Engineer: A tryptophan sits among the hydrophobic strand residues of this site on RsfS, the bacterial ribosomal silencing factor. The binder is an antibody Fv.

Target: MAKLTKPRTSKTLASFCAKLTEEKLAHEVLILNLTEIEVSPSDFFVICSCDSDVQINAVVDEILNQCRELGIKKPRVEGIKGGYWVILDFFDLVVHIMHQKAREYYKLEKLWGDAIFSKLSKSRRAVLIPKDELKSILK

Starting design: VH: QVQLVQSGAEVKKPGASVKVSCKAFGYTFTSYDIHWVRQAPGQGLEWVGWILPYFGVANYAQKFQGRVTMTRDTSISTAYMELSRLRSDDTAVYYCARLKTLGDDDDIWGQGTMVTVSS VL: DIQMTQSPSSVSASVGDRVTIACRASESVSKYLNWYQQRPGKAPQLLIYAASNLESGVPSRFSGSGSGTDFTLTINSLQPEDFATYYCQQYLNGKTTFGGGTKLEIK

Co-folded model of the target and the binder:
């Protein structure tokens, strides 16, 4: 895995975390910009889906390890819903690492559907999601 | 002990609003959904919605969309359900509950709050 | 929202009888279905979760089966305390719907 550059903002921290979730084969990875939502818990969300608790733990461990190696302040880690949903709370960013069952149950993308949605391109850059694709995600 | 304790009975006139509270004891309030379920006299159970207290985000049954608001105060481990533009068919016992849906959630119900809507 | 249809709406039975209650979903809910018992004046109590799993403390005479759209609660050898109203509850996709209920009466 190529060594990543230390993110300097909440926006770049979100892209950084999204890349790490994909490195651990998480899928349905979304970056939500919540900064224009009147009442929101954070400025950014990263949401991803995992197939097992083992994969969830691998994603969490990788993010924490990279934070340690790059001198990024460690997030608060909380497992809710019996560990089907792990939250990494960086204050201005919340990373949601979810079992696929929890992802389908809560449908966070619909709950915060007024956010600005991005995904990682094949070149691993954050790009806005086209309107057609967004309609499918929010359905 | 783990329990949910609700506010007392309410009598309201049509067109008014009611706000029912549900205080959680004995567990981490923010980690589990709180559901609201109502039961009119002699009738079945009807789901109103849930709130996830960690984020304060709620999900409502379509029937109640636009008339119900669910909130919480994490500092006192309390969830609230407010139902507006009341009509006589809103007369029911309103329960809050932590329902078993994913993983190891325990099924826990409050004692119920009777809301009577009459002229 | 997913509709849940319970049948029968009521049943009369004697102590010792076997009773079967059906629940049908308007679309597949996989195994995301619970069964509740409610006695008059009491909050509902969970009996069966995830279609077929007994909740702790529930007697083994209760069993649940089914997947997708069709589900069954079976009570073997009814006891006096089993005369109550029974509800199914689906919880697919972050919403919940209860069935209309089945009242089990002594005869």
């Amino acid at each position: 895995m190529a060594k990543l550059t230390k993110p300097r903002t909440s926006k770049t921290l979100a892209s950084f975390c999204a890349k790490l979730t994909e490195e651990k084969l998480a899928h349905e990875v979304l970056i939500l910009n919540l900064t224009e939502i009147e009442v929101s818990p954070s400025d950014f969300f990263v949401i991803c889906s995992c197939d097992s608790d083992v994969q969830i733990n691998a994603v969490v461990d990788e993010i924490l390890n990279q934070c340690r190696e790059l001198g990024i302040k460690k997030p608060r880690v909380e497992g809710i819903k019996g560990g089907y949903w792990v939250i990494l709370d960086f204050f201005d960013l919340v990373v949601h690492i979810m079992h696929q069952k929890a992802r389908e149950y809560y449908k966070l993308e619909k709950l915060w559907g007024d956010a600005i949605f991005s995904k990682l391109s094949k070149s691993r850059r954050a790009v806005l999601i086209p309107k057609d694709e967004l309609k499918s995600i929010l359905k | 002990q783990v329990q949910l304790v609700q506010s007392g009975a309410e009598v309201k006139k049509p067109g008014a609003s009611v706000k029912v509270s549900c205080k959680a004891f004995g567990y981490t309030f923010t980690s589990y959904d709180i559901h609201w379920v109502r039961q009119a006299p002699g009738q079945g159970l009807e789901w109103v919605g849930w709130i996830l207290p960690y984020f304060g985000v709620a999900n409502y049954a379509q029937k109640f969309q636009g008339r119900v608001t669910m909130t919480r105060d994490t500092s006192i481990s309390t969830a609230y359900m407010e139902l507006s533009r009341l009509r006589s068919d809103d007369t029911a016992v309103y329960y809050c509950a932590r329902l078993k849906t994913l993983g190891d959630d325990d099924d826990i119900w409050g004692q119920g709050t009777m809301v009577t809507v009459s002229s | 929202d997913i509709q849940m249809t319970q049948s029968p709406s009521s049943v009369s039975a004697s102590v010792g009888d076997r009773v079967t209650i059906a629940c049908r979903a308007s679309e597949s809910v996989s195994k995301y279905l619970n069964w509740y018992q409610q006695r008059p004046g009491k909050a509902p109590q969970l009996l069966i979760y995830a279609a077929s799993n007994l909740e702790s403390g529930v007697p083994s005479r209760f069993s649940g089966s089914g997947s997708g759209t069709d589900f069954t609660l079976t009570i073997n050898s009814l006891q006096p305390e089993d005369f109550a109203t029974y509800y199914c509850q689906q919880y697919l996709n972050g919403k919940t719907t209860f069935g209309g209920g089945t009242k089990l009466e002594i005869k």

How are its variants compared?

Analyst: Structures and binding changes alike come from computation, not experiment. Each trial is compared with the reference, the best design so far. HC and LC mark the antibody's heavy and light chains, each numbered sequentially. Unmarked residues, like that tryptophan, Trp85, are the target's.

Engineer: What does HC Phe55Thr do?

Analyst: It is predicted to diminish binding. The CDR-H2 phenylalanine nestles among Pro41, Trp85, Ile87, Val94, His96 and Trp112. Threonine only grazes Ile87, probably leaving this hydrophobic patch underfilled.

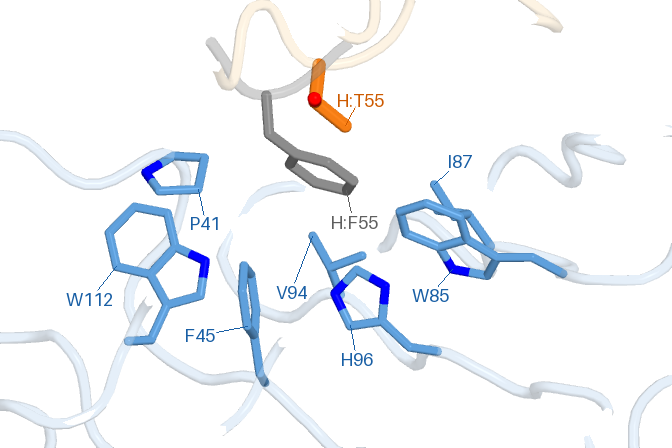
HC Phe55Thr near Trp85, Ile87 and Trp112, with the old side chain gray, the new one orange and target residues blue. The close-ups each come from a single predicted structure, whose polar contacts are dashed; a bond that most other predictions lack is treated as absent in the text.

Engineer: And HC Phe55Leu?

Analyst: That is predicted to be neutral, so phenylalanine stays. Leucine retains Trp85 and His96, suggesting that a sizeable hydrophobic side chain can serve without being aromatic.

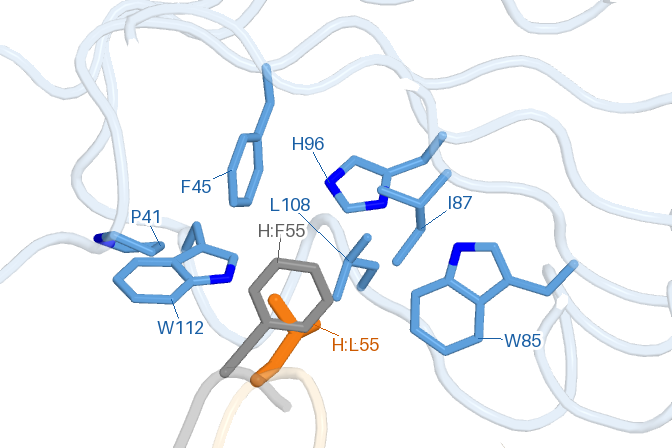
HC Phe55Leu beside Trp85, His96 and Trp112.

Engineer: What about HC Asp33Ser?

Analyst: Computed binding hardly changes, and the reference stands. This CDR-H1 position gives up a salt bridge to Lys81 and a hydrogen bond to Tyr106. New hydrogen bonds elsewhere, to the Gly79 backbone and Asp89, may compensate.

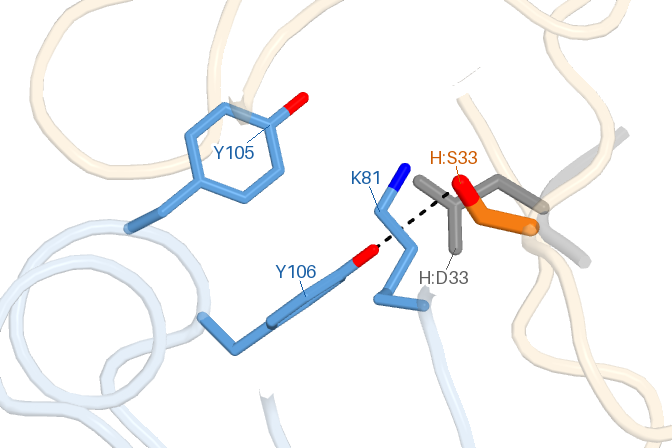
HC Asp33Ser with Lys81, Tyr105 and Tyr106.

Engineer: How does HC Leu52Gly fare?

Analyst: It is predicted to bind far more weakly. The leucine rests against Trp85, and removing it may both leave a gap and loosen CDR-H2. The variant cannot be placed reliably on the target, so that explanation is tentative.

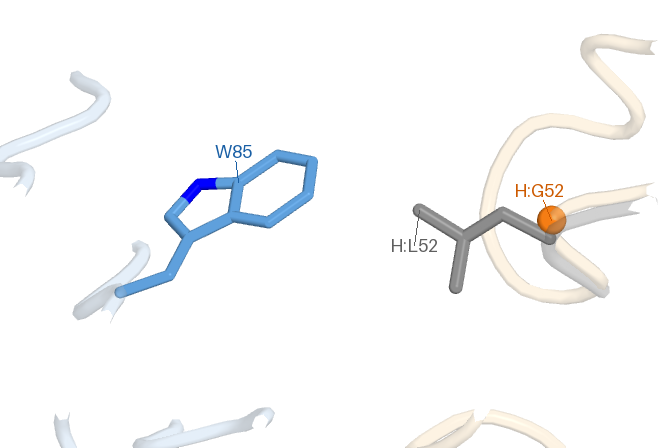
HC Leu52Gly laid onto the reference pose, beside Trp85.

Engineer: And LC Asn93Arg, in CDR-L3?

Analyst: It is predicted to be neutral and is not kept. Asparagine lies against Lys107, whereas arginine only brushes Glu104 and Tyr105, forming no salt bridge.

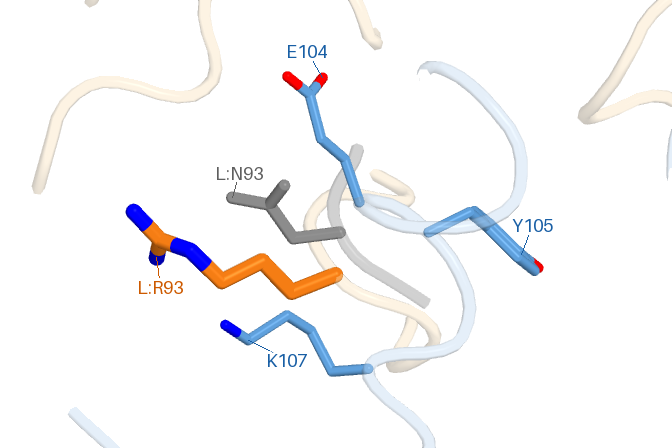
LC Asn93Arg with Glu104, Tyr105 and Lys107.

Engineer: What about LC Asn93Asp?

Analyst: Computed binding goes up, making this the reference. Aspartate only skims Tyr105 and Lys107, so direct contacts don't explain it, though its charge may suit the lysine. Elsewhere, HC Ser31 gains a hydrogen bond to the Gly79 backbone and HC Tyr54 to Asp89, but both also appear in neutral trials.

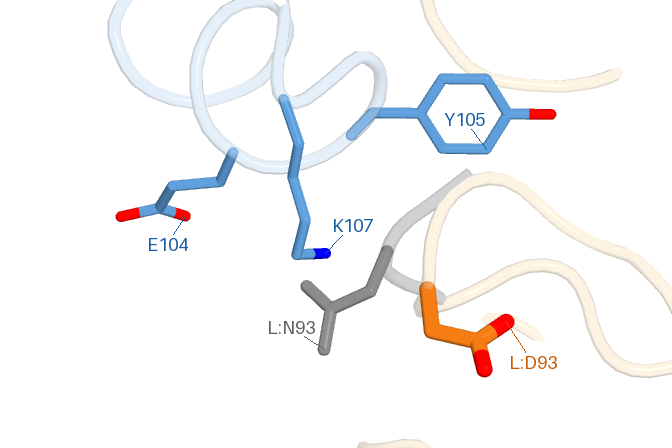
LC Asn93Asp with Glu104, Tyr105 and Lys107.

Engineer: What does HC Tyr54Arg do?

Analyst: It is predicted to boost binding and is carried forward. Arginine keeps the tyrosine's contacts with Glu78, Ile80 and Ile87, and replaces hydrogen bonds to Arg76 and Asp89 with salt bridges to Glu78 and Asp89. Pairing with those acids apparently outweighs repulsion from nearby Arg76.

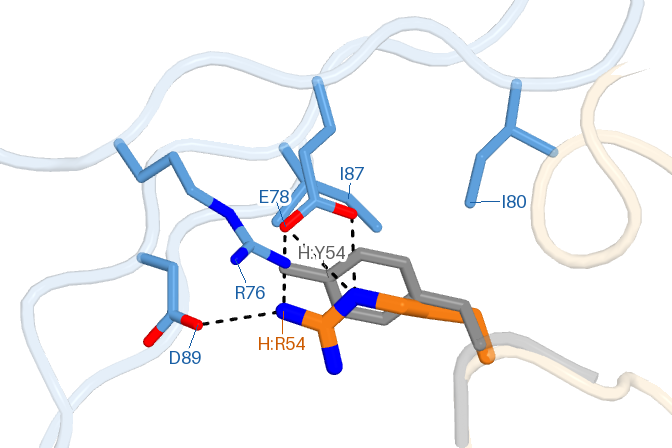
HC Tyr54Arg among Arg76, Glu78 and Asp89.

Engineer: Suppose HC Ser31Thr, HC Tyr32Phe and HC Leu52Ser come together?

Analyst: That variant is expected to be a much weaker binder. The pose changes: the CDR-H1 residues leave Gly79 and Lys81 for the area around Arg76, and HC Ser52 loses the leucine's contacts with Trp85 and Tyr106. Shrinking the leucine echoes the glycine trial, but no substitution is isolated here.

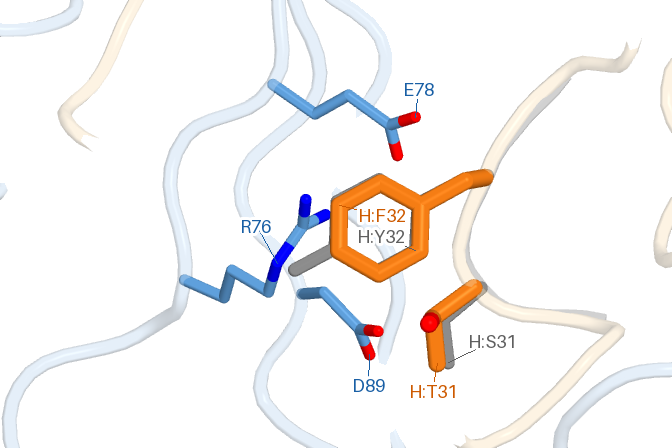
HC Ser31Thr and HC Tyr32Phe near Arg76, Glu78 and Asp89, with the old binder laid onto the new pose.

Engineer: And LC Gly94Ile?

Analyst: Computed binding stays about level, so glycine remains. The backbone hydrogen bond to Tyr105 survives, and isoleucine adds contact with Tyr105 and Tyr106 to no evident benefit.

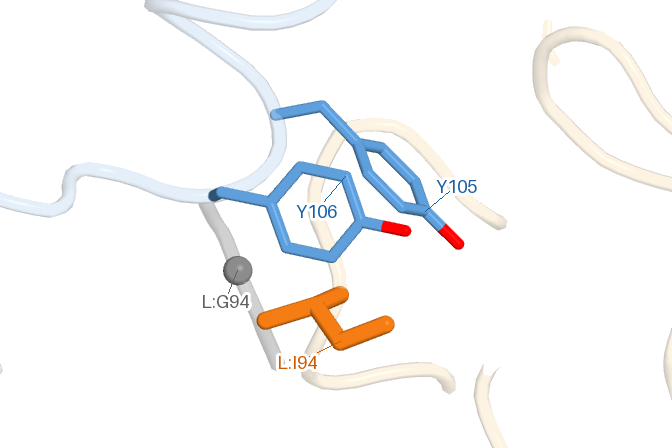
LC Gly94Ile beside Tyr105 and Tyr106.

Engineer: How about HC Ser31Asn, HC Thr101Glu and HC Asp105Tyr?

Analyst: Together they are predicted to be deleterious. HC Asn31 loses the serine's hydrogen bond to the Gly79 backbone. In CDR-H3, the salt bridge to Lys81 passes from HC Asp105 to HC Glu101, while HC Tyr105 hydrogen-bonds to that lysine. HC Arg54 also loses packing against Glu78 and Ile80. Any of these could contribute.

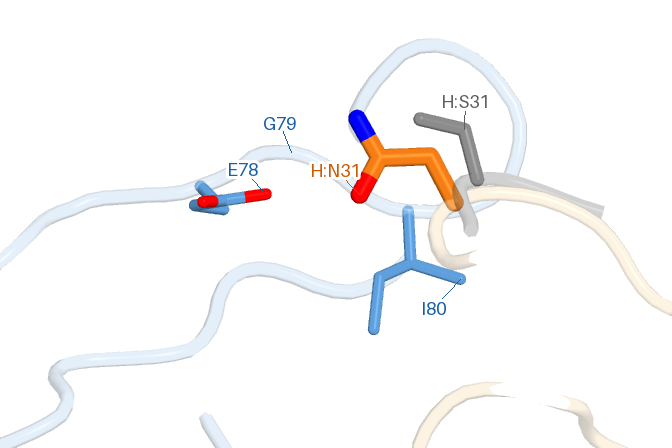
HC Ser31Asn with Glu78, Gly79 and Ile80.

Engineer: And HC Leu52Phe, HC Phe55Tyr and HC Asp104Ile?

Analyst: Computed binding goes down sharply. HC Phe52 keeps Trp85 but trades Tyr106 for Ile80. HC Tyr55 hydrogen-bonds to His96 but loses Trp85, Ile87 and Val94. HC Ile104 reaches Lys81, Gly82 and Tyr84, where aspartate has no lasting contact. The larger CDR-H2 residues may crowd each other, though the effects cannot be separated.

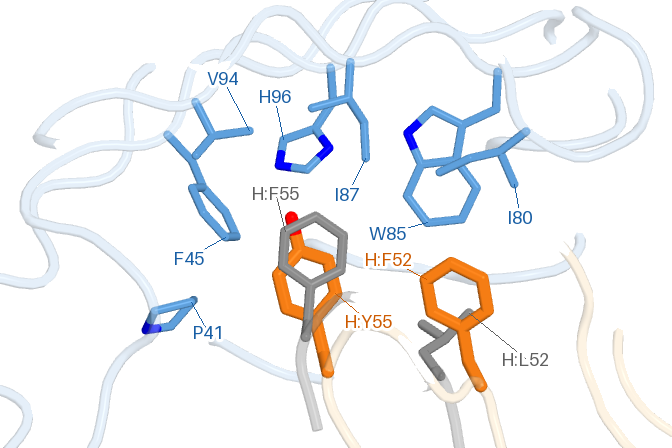
HC Phe55Tyr and HC Leu52Phe near Ile80, Trp85 and His96.

Engineer: What about HC Leu102Trp, LC Ser52Asp and LC Asp93Asn?

Analyst: This variant is predicted to bind more tightly and becomes the reference. Tryptophan keeps the leucine's contacts with Lys81, Tyr84, Lys101 and Ala102 and adds Tyr105, which also gains hydrogen bonds from HC Asp33 and HC His35. The restored LC Asn93 meets Lys107 and makes a backbone hydrogen bond with Glu104. LC position 52 has no stable contact either way. The broader ring plausibly helps, but the credit belongs to the set.

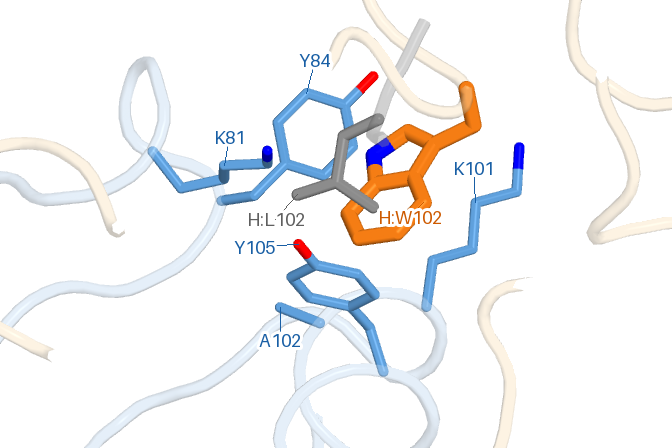
HC Leu102Trp among Lys81, Tyr84, Lys101, Ala102 and Tyr105.

Engineer: What does HC Tyr32Ser do?

Analyst: It is predicted to be neutral, and tyrosine stays. The ring leans on Lys81 while serine merely grazes Ile80, so that contact seems dispensable.

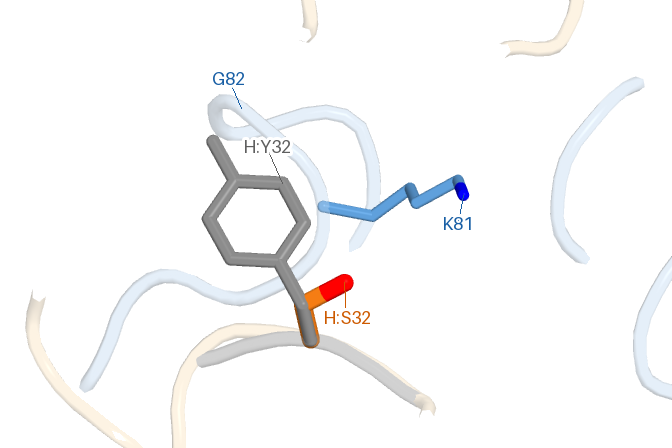
HC Tyr32Ser near Lys81 and Gly82.

Engineer: And HC Arg54Phe, HC Trp102Leu and LC Asn93Val?

Analyst: They are predicted to diminish binding greatly. Phenylalanine cannot form the salt bridges to Glu78 and Asp89, leucine lets go of Lys81 and Tyr105, and valine loses the backbone bond to Glu104. Each loss may matter, in unknown proportion.

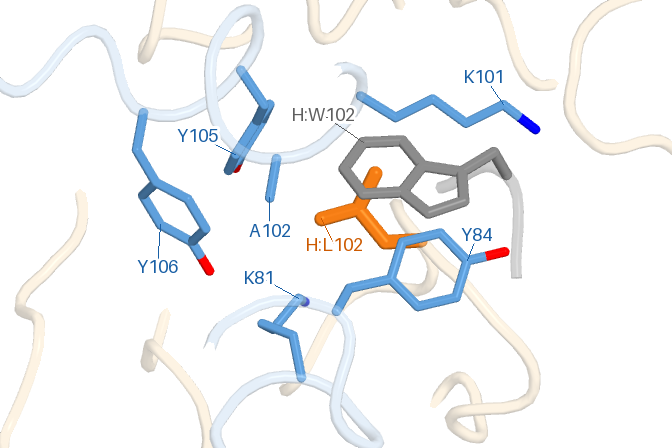
HC Trp102Leu with Lys81, Tyr84 and Tyr105.

Engineer: How does LC Tyr32Arg fare?

Analyst: It is expected to be a weaker binder. The CDR-L1 tyrosine lies against Lys101 and Glu104 and hydrogen-bonds to the latter. Arginine offers a salt bridge to Glu104, but the packing disappears, as do the hydrogen bonds from HC Asp33 and HC His35 to Tyr105. The charge pair seemingly cannot repay those losses.

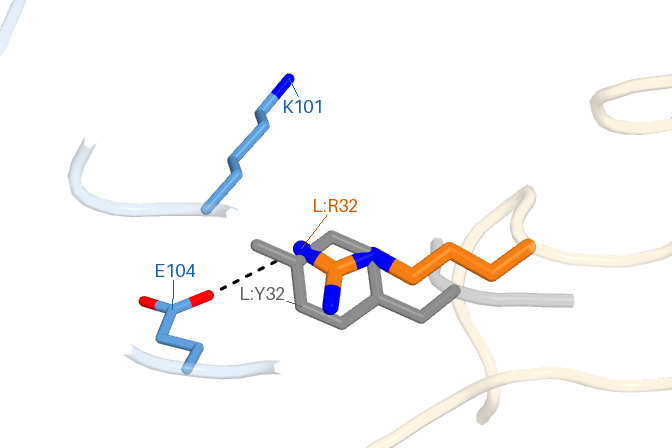
LC Tyr32Arg beside Lys101 and Glu104.

Engineer: Which design ranks highest overall?

Analyst: The one differing from the start by HC Tyr54Arg, HC Leu102Trp and LC Ser52Asp. It is predicted to bind far more tightly than the start, with a confidently modelled interface.

Its sequence: VH: QVQLVQSGAEVKKPGASVKVSCKAFGYTFTSYDIHWVRQAPGQGLEWVGWILPRFGVANYAQKFQGRVTMTRDTSISTAYMELSRLRSDDTAVYYCARLKTWGDDDDIWGQGTMVTVSS VL: DIQMTQSPSSVSASVGDRVTIACRASESVSKYLNWYQQRPGKAPQLLIYAADNLESGVPSRFSGSGSGTDFTLTINSLQPEDFATYYCQQYLNGKTTFGGGTKLEIK

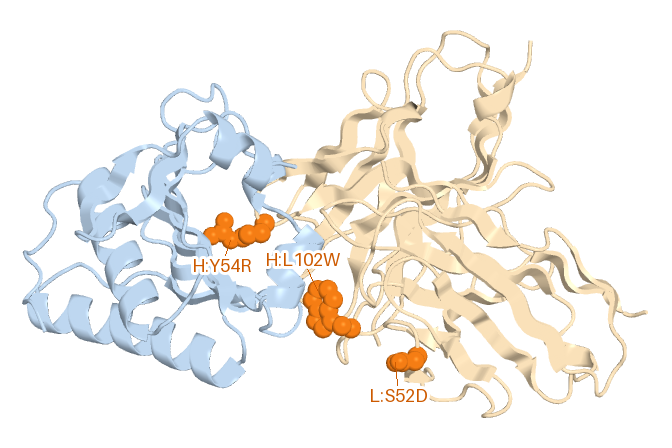
The final complex, with the target pale blue, the binder pale orange and side chains that differ from the start as orange spheres.

Engineer: So what does this target want from a binder?

Analyst: The predictions favor hydrophobic side chains around Trp85: leucine at HC 52, and phenylalanine or leucine at HC 55. Alongside, they favor arginine at HC 54, paired with Glu78 and Asp89. Along the helix, they favor tyrosine at LC 32 and, on evidence from combined substitutions only, tryptophan at HC 102 reaching Tyr105. HC 32, HC 33, LC 93 and LC 94 appear more tolerant. The changes to avoid are small side chains at HC 52 or HC 55, probably enlarging both together, and trading the LC Tyr32 ring for a salt bridge.